Side-chain changes in a minibinder against a Lysobacter XRE family regulator

The target was an XRE family transcriptional regulator from Lysobacter, possibly a single domain of it.

Target sequence: MDAVTNTCLPNARFVRYLKPGDKPELATVQRIADELQVPIAYLFTDSDLLAQMVLAFGLLSEGQQRKALAQIKQQIFLARSSHS

Starting minibinder sequence: SEAELRQTKQDIKDFQDKIEEIREKVEELKANKGKPGVAEKARDLLRFVRFIKRIVSVAKAAQFAAGNAEATAEFQEQIDQLEEYKQQLLEVLA

Backbone model:
């Protein structure tokens, strides 16, 4: 069992070694994402709203994820309501 | 616990030290707006600022879930500082 669960941040000392403006290696970002227990996409997402969606979706069960995705797909189809 | 509170205060300090490093670089880029290379450096720093903001947001969520209103507020203040630097970098890029 690792010491990190859900939203608990064990410590942030890794931040000391990040240099402003550098492009961190993907392996480094993956380790940070694993430690933070967030999807790696969350750390790369520019949009705050999309980032929150990534986190929220990841908290759902697989069944809930499928339902949520189906609802989004339905909204897209309804927005394109001009059926031909 | 006391150990958890000490760790949280250390995290706040580590984030604040990084935010100060960001501030120094933002001021440098603002002073050199329009010069060769500044736009690329501003874009790189902007990505870094967003990255740090995401990390601080996780720390805030953890303290919010733990009921630590004081730490939650301190992390929120750091998020607000990072958002301000993001806006300043966007102005350098404008």
């Amino acid at each position: 069992m690792d010491a990190v669960t859900n939203t608990c941040l064990p410590n942030a000392r890794f931040v000391r070694y990040l240099k402003p403006g550098d492009k961190p290696e993907l392996a480094t970002v993956q380790r940070i994402a694993d430690e933070l227990q967030v999807p790696i996409a969350y750390l790369f997402t520019d949009s705050d709203l999309l980032a929150q969606m990534v986190l929220a979706f990841g908290l759902l069960s697989e069944g809930q994820q499928r339902k949520a995705l189906a609802q989004i797909k339905q909204q897209i189809f309804l927005a394109r309501s001009s059926h031909s | 616990s006391e150990a958890e509170l000490r760790q949280t205060k250390q995290d706040i300090k580590d984030f604040q030290d990084k935010i100060e490093e960001i501030r120094e670089k933002v001021e440098e880029l603002k002073a050199n707006k329009g010069k060769p290379g500044v736009a690329e450096k501003a874009r790189d720093l902007l990505r870094f600022v967003r990255f740090i903001k995401r990390i601080v947001s996780v720390a805030k969520a953890a303290q919010f879930a733990a009921g630590n209103a004081e730490a939650t507020a301190e992390f929120q203040e750091q998020i607000d500082q990072l958002e301000e630097y993001k806006q300043q970098l966007l102005e350098v890029l404008a």

Every structure and every effect on binding described here was computed, not measured.

The first candidate carried I55M in binder helix 2, where the isoleucine had rested against target F14 and L36. The change was predicted to impair binding and was dropped. The methionine kept L36 and reached target I32 but left F14. Both side chains are hydrophobic, so the cost probably came from a poorer fit among these particular neighbors.

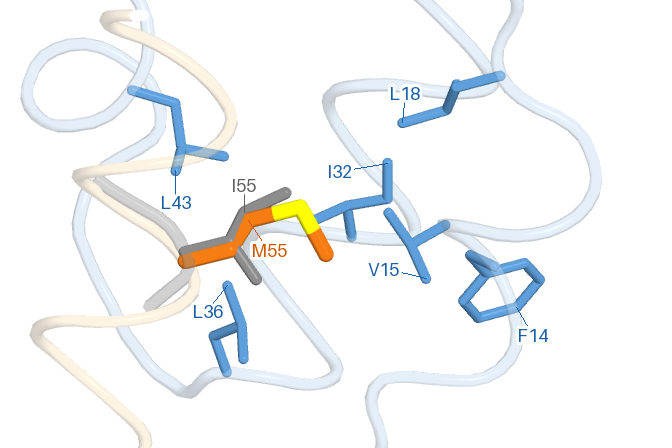
Binder I55M, with the old side chain in gray, the new one in orange, and target F14, V15, L18, I32, L36 and L43 in blue. Here and below, any dashes link polar atoms that lie close in one sampled model; the text follows the consensus of the predictions, so the two can differ.

E21W/R50K/R54Y was also made from the starting sequence. Binder E21 had grazed target P20, and R50 had formed a salt bridge with target D46. Binder R54 had paired with target D48, hydrogen-bonded to the backbone of Y42, T45 and D46, and lain against Y42, L43 and A51. Predicted binding was greatly reduced, and no reliable bound arrangement emerged. Loss of the R54 network was a plausible cause, although the changes were not separated here.

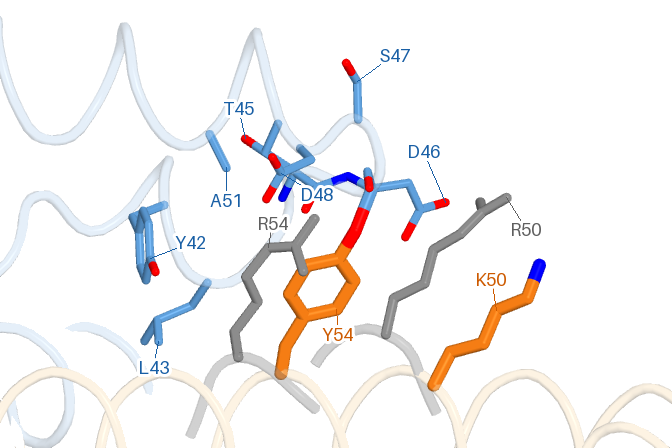
Binder R54Y and R50K with target Y42, L43, T45, D46, S47, D48 and A51.

The next candidate was K18R/F51W/R54P. Binder K18, in helix 1, had hydrogen-bonded to the target backbone at V15, R16 and L18. Binder F51 had sat among target L18, V29, I32 and L43, and R54 had held its network around target Y42 and D48. This candidate came out far behind in the prediction and could not be placed with confidence. Proline cannot replace arginine's bonds and tends to break helices, though the bulkier tryptophan or K18R may also have contributed.

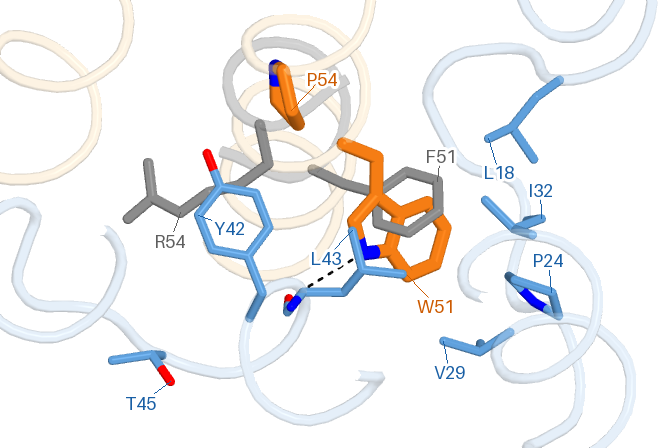
Binder F51W and R54P with target L18, P24, V29, I32, Y42, L43 and T45.

Q7E/F51M/I55M altered binder Q7, which had touched target N11, along with F51 and I55, which had covered the target's hydrophobic patch around L18, I32 and L36. The combination was predicted to improve binding and became the parent sequence. E7 only brushed N11, while M51 met target P24, V29 and L43, and M55 spread across L18, I32, L36 and L43. Because I55M alone had been unfavorable, its partners evidently mattered. Replacing the rigid ring at 51 may have let M55 settle in, but a contribution from Q7E could not be excluded.

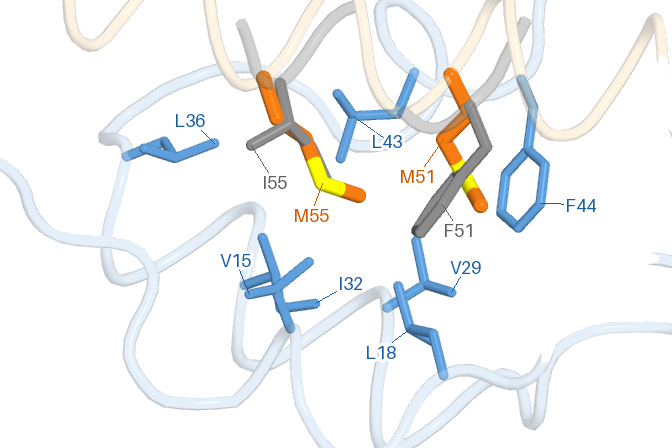
Binder I55M and F51M with target V15, L18, V29, I32, L36, L43 and F44.

R54Y was then tried alone. In the parent sequence, the arginine had bridged to target D48 and bonded to the backbone of Y42 and T45. The change was computed to be strongly unfavorable. The tyrosine lay against target V38 and L55 instead, the binder shifted, and helix 1 lost hydrogen bonds to target A12 and R16. This suggested that arginine's charge and hydrogen-bond donors helped position the whole binder.

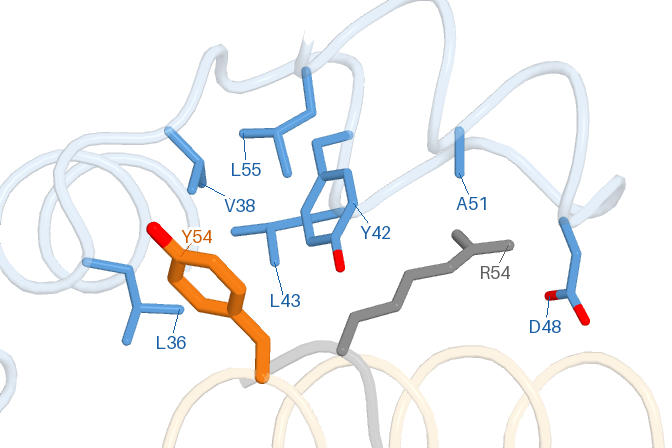
Binder R54Y with target L36, V38, Y42, L43, D48, A51 and L55.

R47K replaced a helix 2 arginine that had formed a salt bridge with target D46. Predicted binding was essentially unchanged, and the parent sequence was kept. The lysine scarcely reached D46, so this particular charge pair seemed to contribute little.

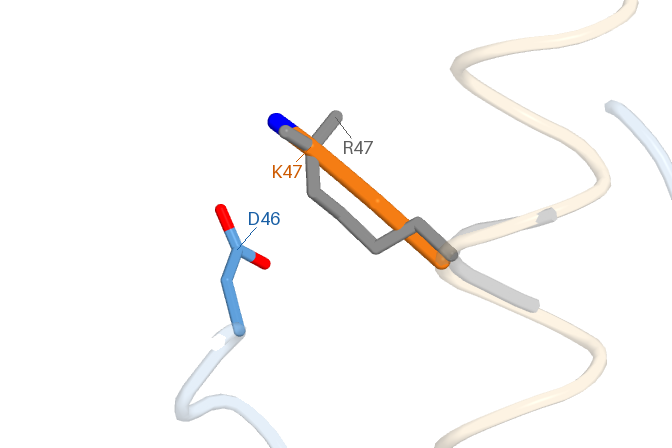
Binder R47K with target D46.

F15Y added a hydroxyl to a helix 1 ring that had leaned on target A12 and V15. The candidate came out about level in the prediction and was not carried forward. Tyrosine kept both contacts, with a mix of gains and losses elsewhere. Either ring apparently covered these small nonpolar side chains adequately.

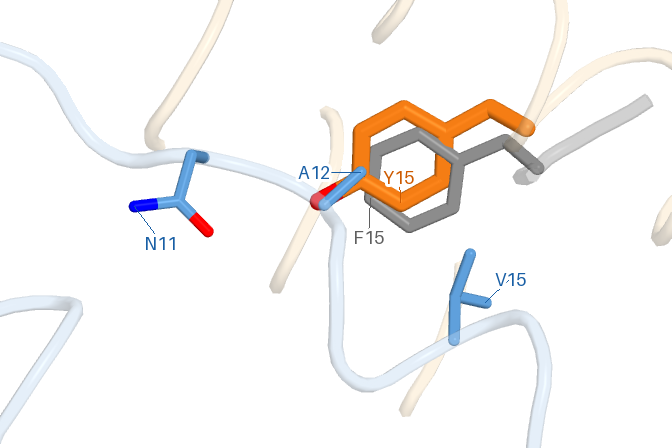
Binder F15Y with target N11, A12 and V15.

D14F replaced the helix 1 aspartate that had formed a salt bridge with target R16. It was predicted to weaken binding. The phenylalanine touched target R13, V15 and R16, but this broader contact probably could not repay the lost charge pairing on an arginine-rich surface.

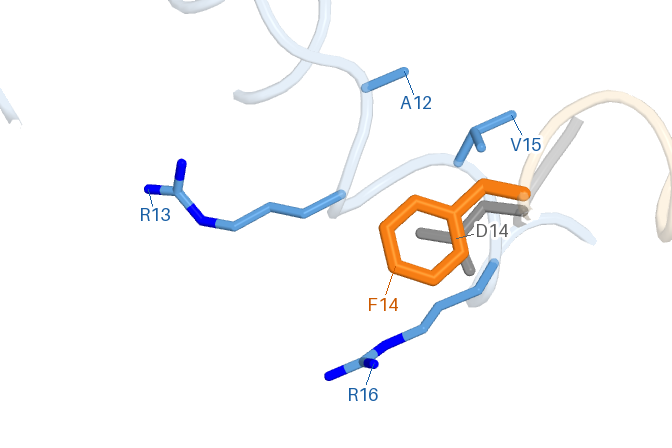
Binder D14F with target A12, R13, V15 and R16.

One helical turn away, D11T changed a binder residue that had touched target N11 and hydrogen-bonded to the backbone of A12. The computed effect was about neutral, and the parent sequence stayed. Threonine made only glancing contact with target P10 and A12, which suggested that the hydrogen bond was dispensable.

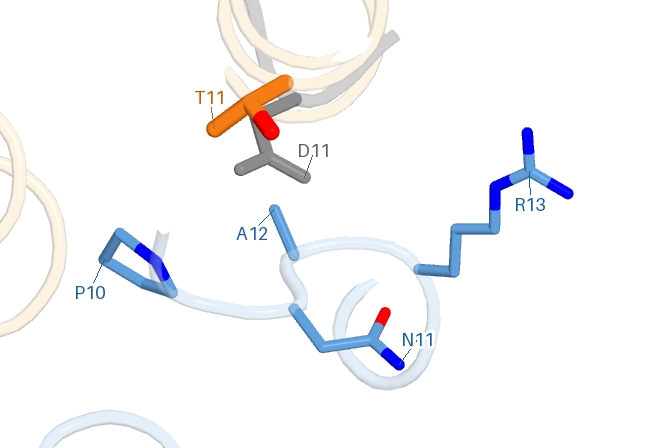
Binder D11T with target P10, N11, A12 and R13.

D44N removed the charge from a helix 2 residue that had only just reached target G21. It made no appreciable difference to predicted binding and was not kept. The asparagine sat more closely against G21, but contact with a loop glycine probably offered little to gain.

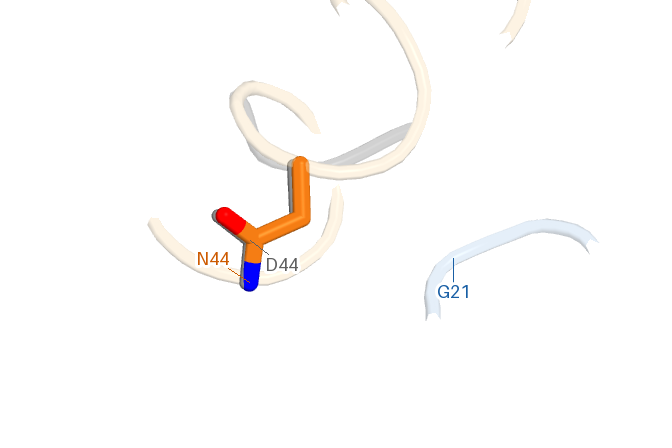
Binder D44N with target G21.

K18M/L45Q/V58M followed. Binder K18 had bonded to the backbone of target R16 and L18, L45 had rested on target P20, and V58 had touched target L36, V38 and Y42. Predicted binding was reduced. M18 lay against target V15, L18 and P20 without hydrogen bonds, Q45 kept P20 and added a bond to the G21 backbone, and M58 retained the valine's partners. Losing the lysine's backbone bonds was a likely cost, though no candidate isolated it.

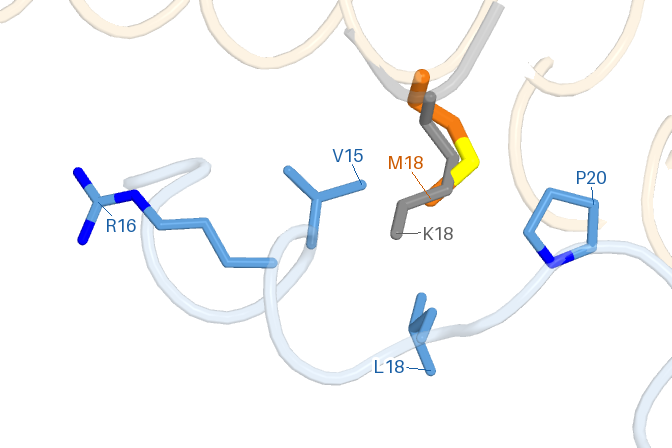
Binder K18M with target V15, R16, L18 and P20.

In D14E/K25Y/A62F, the old binder residues had respectively paired with target R16, touched P20 and touched P10. The prediction put this candidate roughly even with the parent sequence, which was retained. E14 preserved the salt bridge, Y25 covered target P20 and G21, and F62 still met only P10. Either acid seemed acceptable at 14, and the larger rings brought no evident benefit, although opposing effects could have canceled.

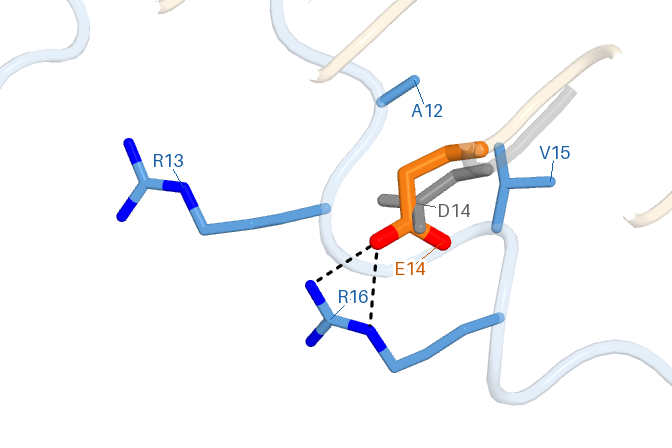
Binder D14E with target A12, R13, V15 and R16.

The next candidate combined F15W/E21D/M51I. Binder F15 had contacted target A12 and V15, E21 had touched target P20, and M51 had lain against target P24, V29 and L43. It was predicted to impair binding severely. W15 and D21 kept the same partners, whereas I51 met target P24 and F44, and helix 1 lost hydrogen bonds to target A12 and R16. The branched isoleucine or the large tryptophan may have disturbed the seating of the helices, but the effect could not be assigned to one change.

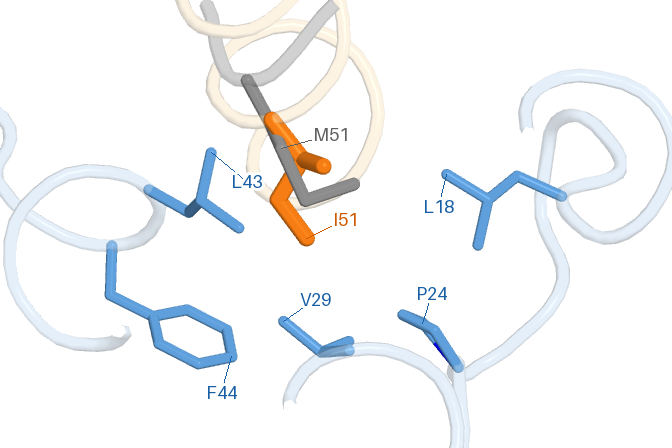
Binder M51I with target L18, P24, V29, L43 and F44.

A59F enlarged a helix 2 alanine that had made no consistent contact with the target. The change was predicted to strengthen binding, and this candidate became the parent sequence. The ring reached target P10, N11 and A12 in a loop, as well as F14 and L36. Elsewhere, binder K53 regained a salt bridge with target D48, and M51 lost contact with target L43. The phenylalanine probably filled space beside the hydrophobic patch that alanine had been too short to occupy.

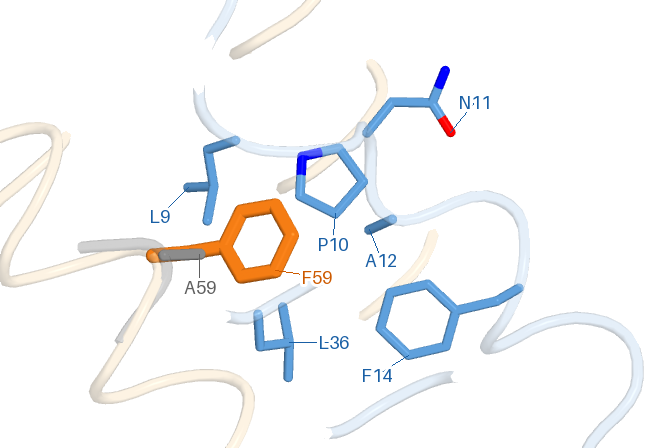
Binder A59F with target L9, P10, N11, A12, F14 and L36.

Q10E/F15W/R54L was built on that sequence. Binder Q10 had skimmed target R16, F15 had covered target A12 and V15, and R54 had still engaged target D48 and the backbone of Y42 and T45. The candidate fell far behind in the prediction, with no dependable model of the complex. Leucine can make none of arginine's polar bonds, an explanation consistent with R54Y alone, although the other changes may have added to the loss.

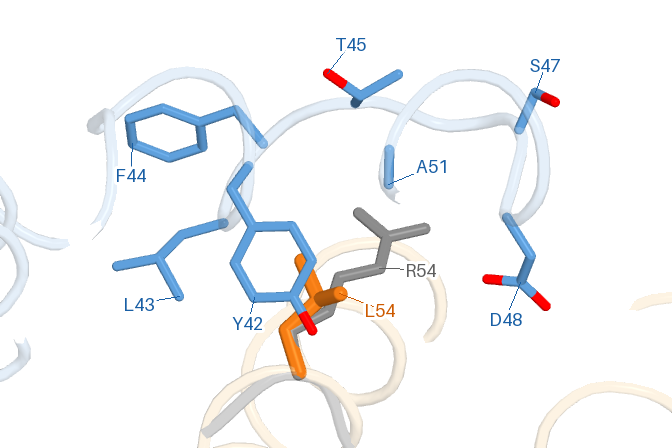
Binder R54L, laid onto the parent sequence's pose, with target Y42, L43, F44, T45, S47, D48 and A51.

E7Q/M55K/Q88E touched all three binder helices. E7 had contacted target N11, M55 had nestled among target F14, L18, I32, L36 and L43, and Q88 had lacked a steady partner. Predicted binding was sharply reduced, and the binder's position was too uncertain to read new contacts. A charge placed in the hydrophobic patch was the likeliest cause, but this candidate alone could not establish that.

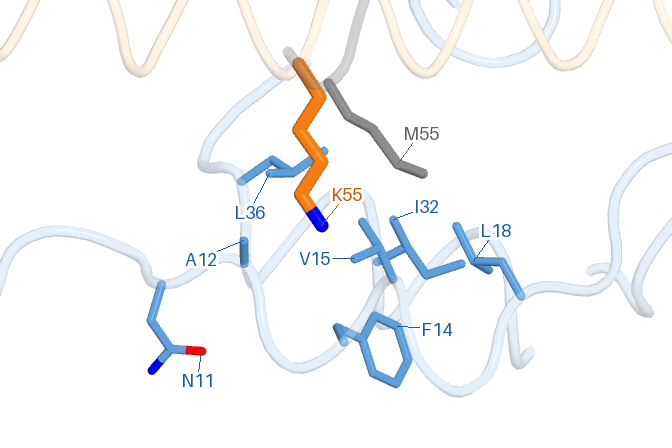
Binder M55K with target N11, A12, F14, V15, L18, I32 and L36.

M55K was also made by itself, replacing the same methionine amid target F14, L18, I32, L36 and L43. It was computed to be highly unfavorable, and again no trustworthy complex resulted. The lysine was therefore sufficient for a large predicted loss, probably because its charged tip would be buried among nonpolar side chains without a partner.

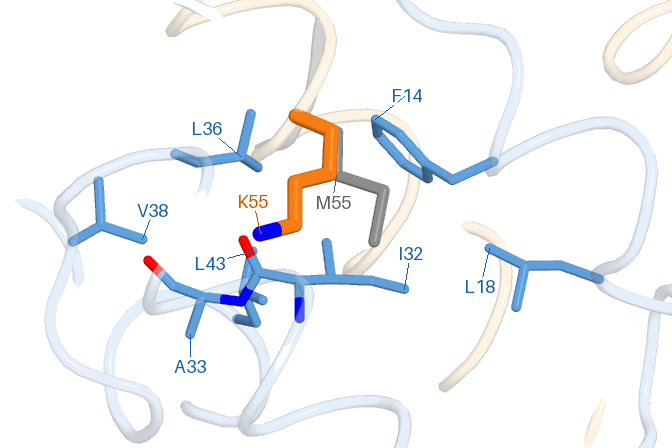
Binder M55K, laid onto the parent sequence's pose, with target F14, L18, I32, A33, L36, V38 and L43.

The best design overall was the A59F candidate, which carried Q7E/F51M/I55M/A59F relative to the start. It came out far ahead of the starting sequence in the prediction, and its interface was modelled with confidence.

Final minibinder sequence: SEAELRETKQDIKDFQDKIEEIREKVEELKANKGKPGVAEKARDLLRFVRMIKRMVSVFKAAQFAAGNAEATAEFQEQIDQLEEYKQQLLEVLA

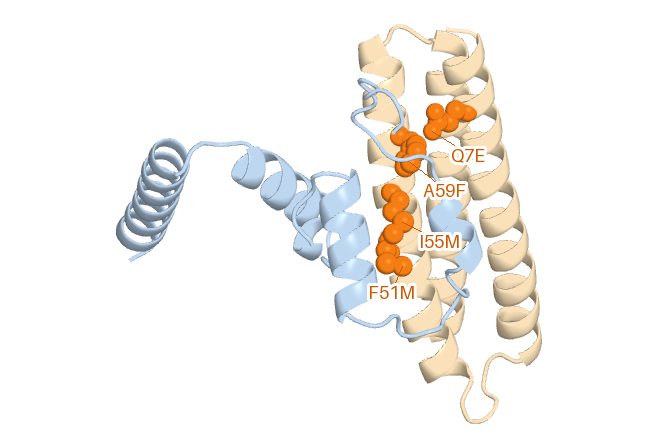
The final complex, with the target in pale blue, the binder in pale orange and the side chains changed by Q7E/F51M/I55M/A59F as orange spheres.

Above all, the predictions favored a binder whose helix 2 joined hydrophobic coverage to a polar anchor. The anchor was R54, paired with target D48 and bonded to the backbone of Y42 and T45. The coverage came from a nonpolar side chain at 55, against target F14, L18, I32, L36 and L43, and a phenylalanine at 59 extending to the target's P10 to A12 loop. Methionine at 55 was favored when introduced with F51M and Q7E but not alone, so neighboring positions were best judged together.

On helix 1, the predictions favored an acid at 14 facing target R16 and accepted phenylalanine or tyrosine at 15. Less certainly, they favored a lysine at 18 to bond to the target backbone. Binder positions 11, 44 and 47 tolerated the polar replacements tried. The changes to avoid were replacing R54, putting lysine at 55 and trading the acid at 14 for a hydrophobic ring. Tryptophan at 15 and tryptophan or isoleucine at 51 also remained suspect, having appeared only in combinations with much weaker predicted binding.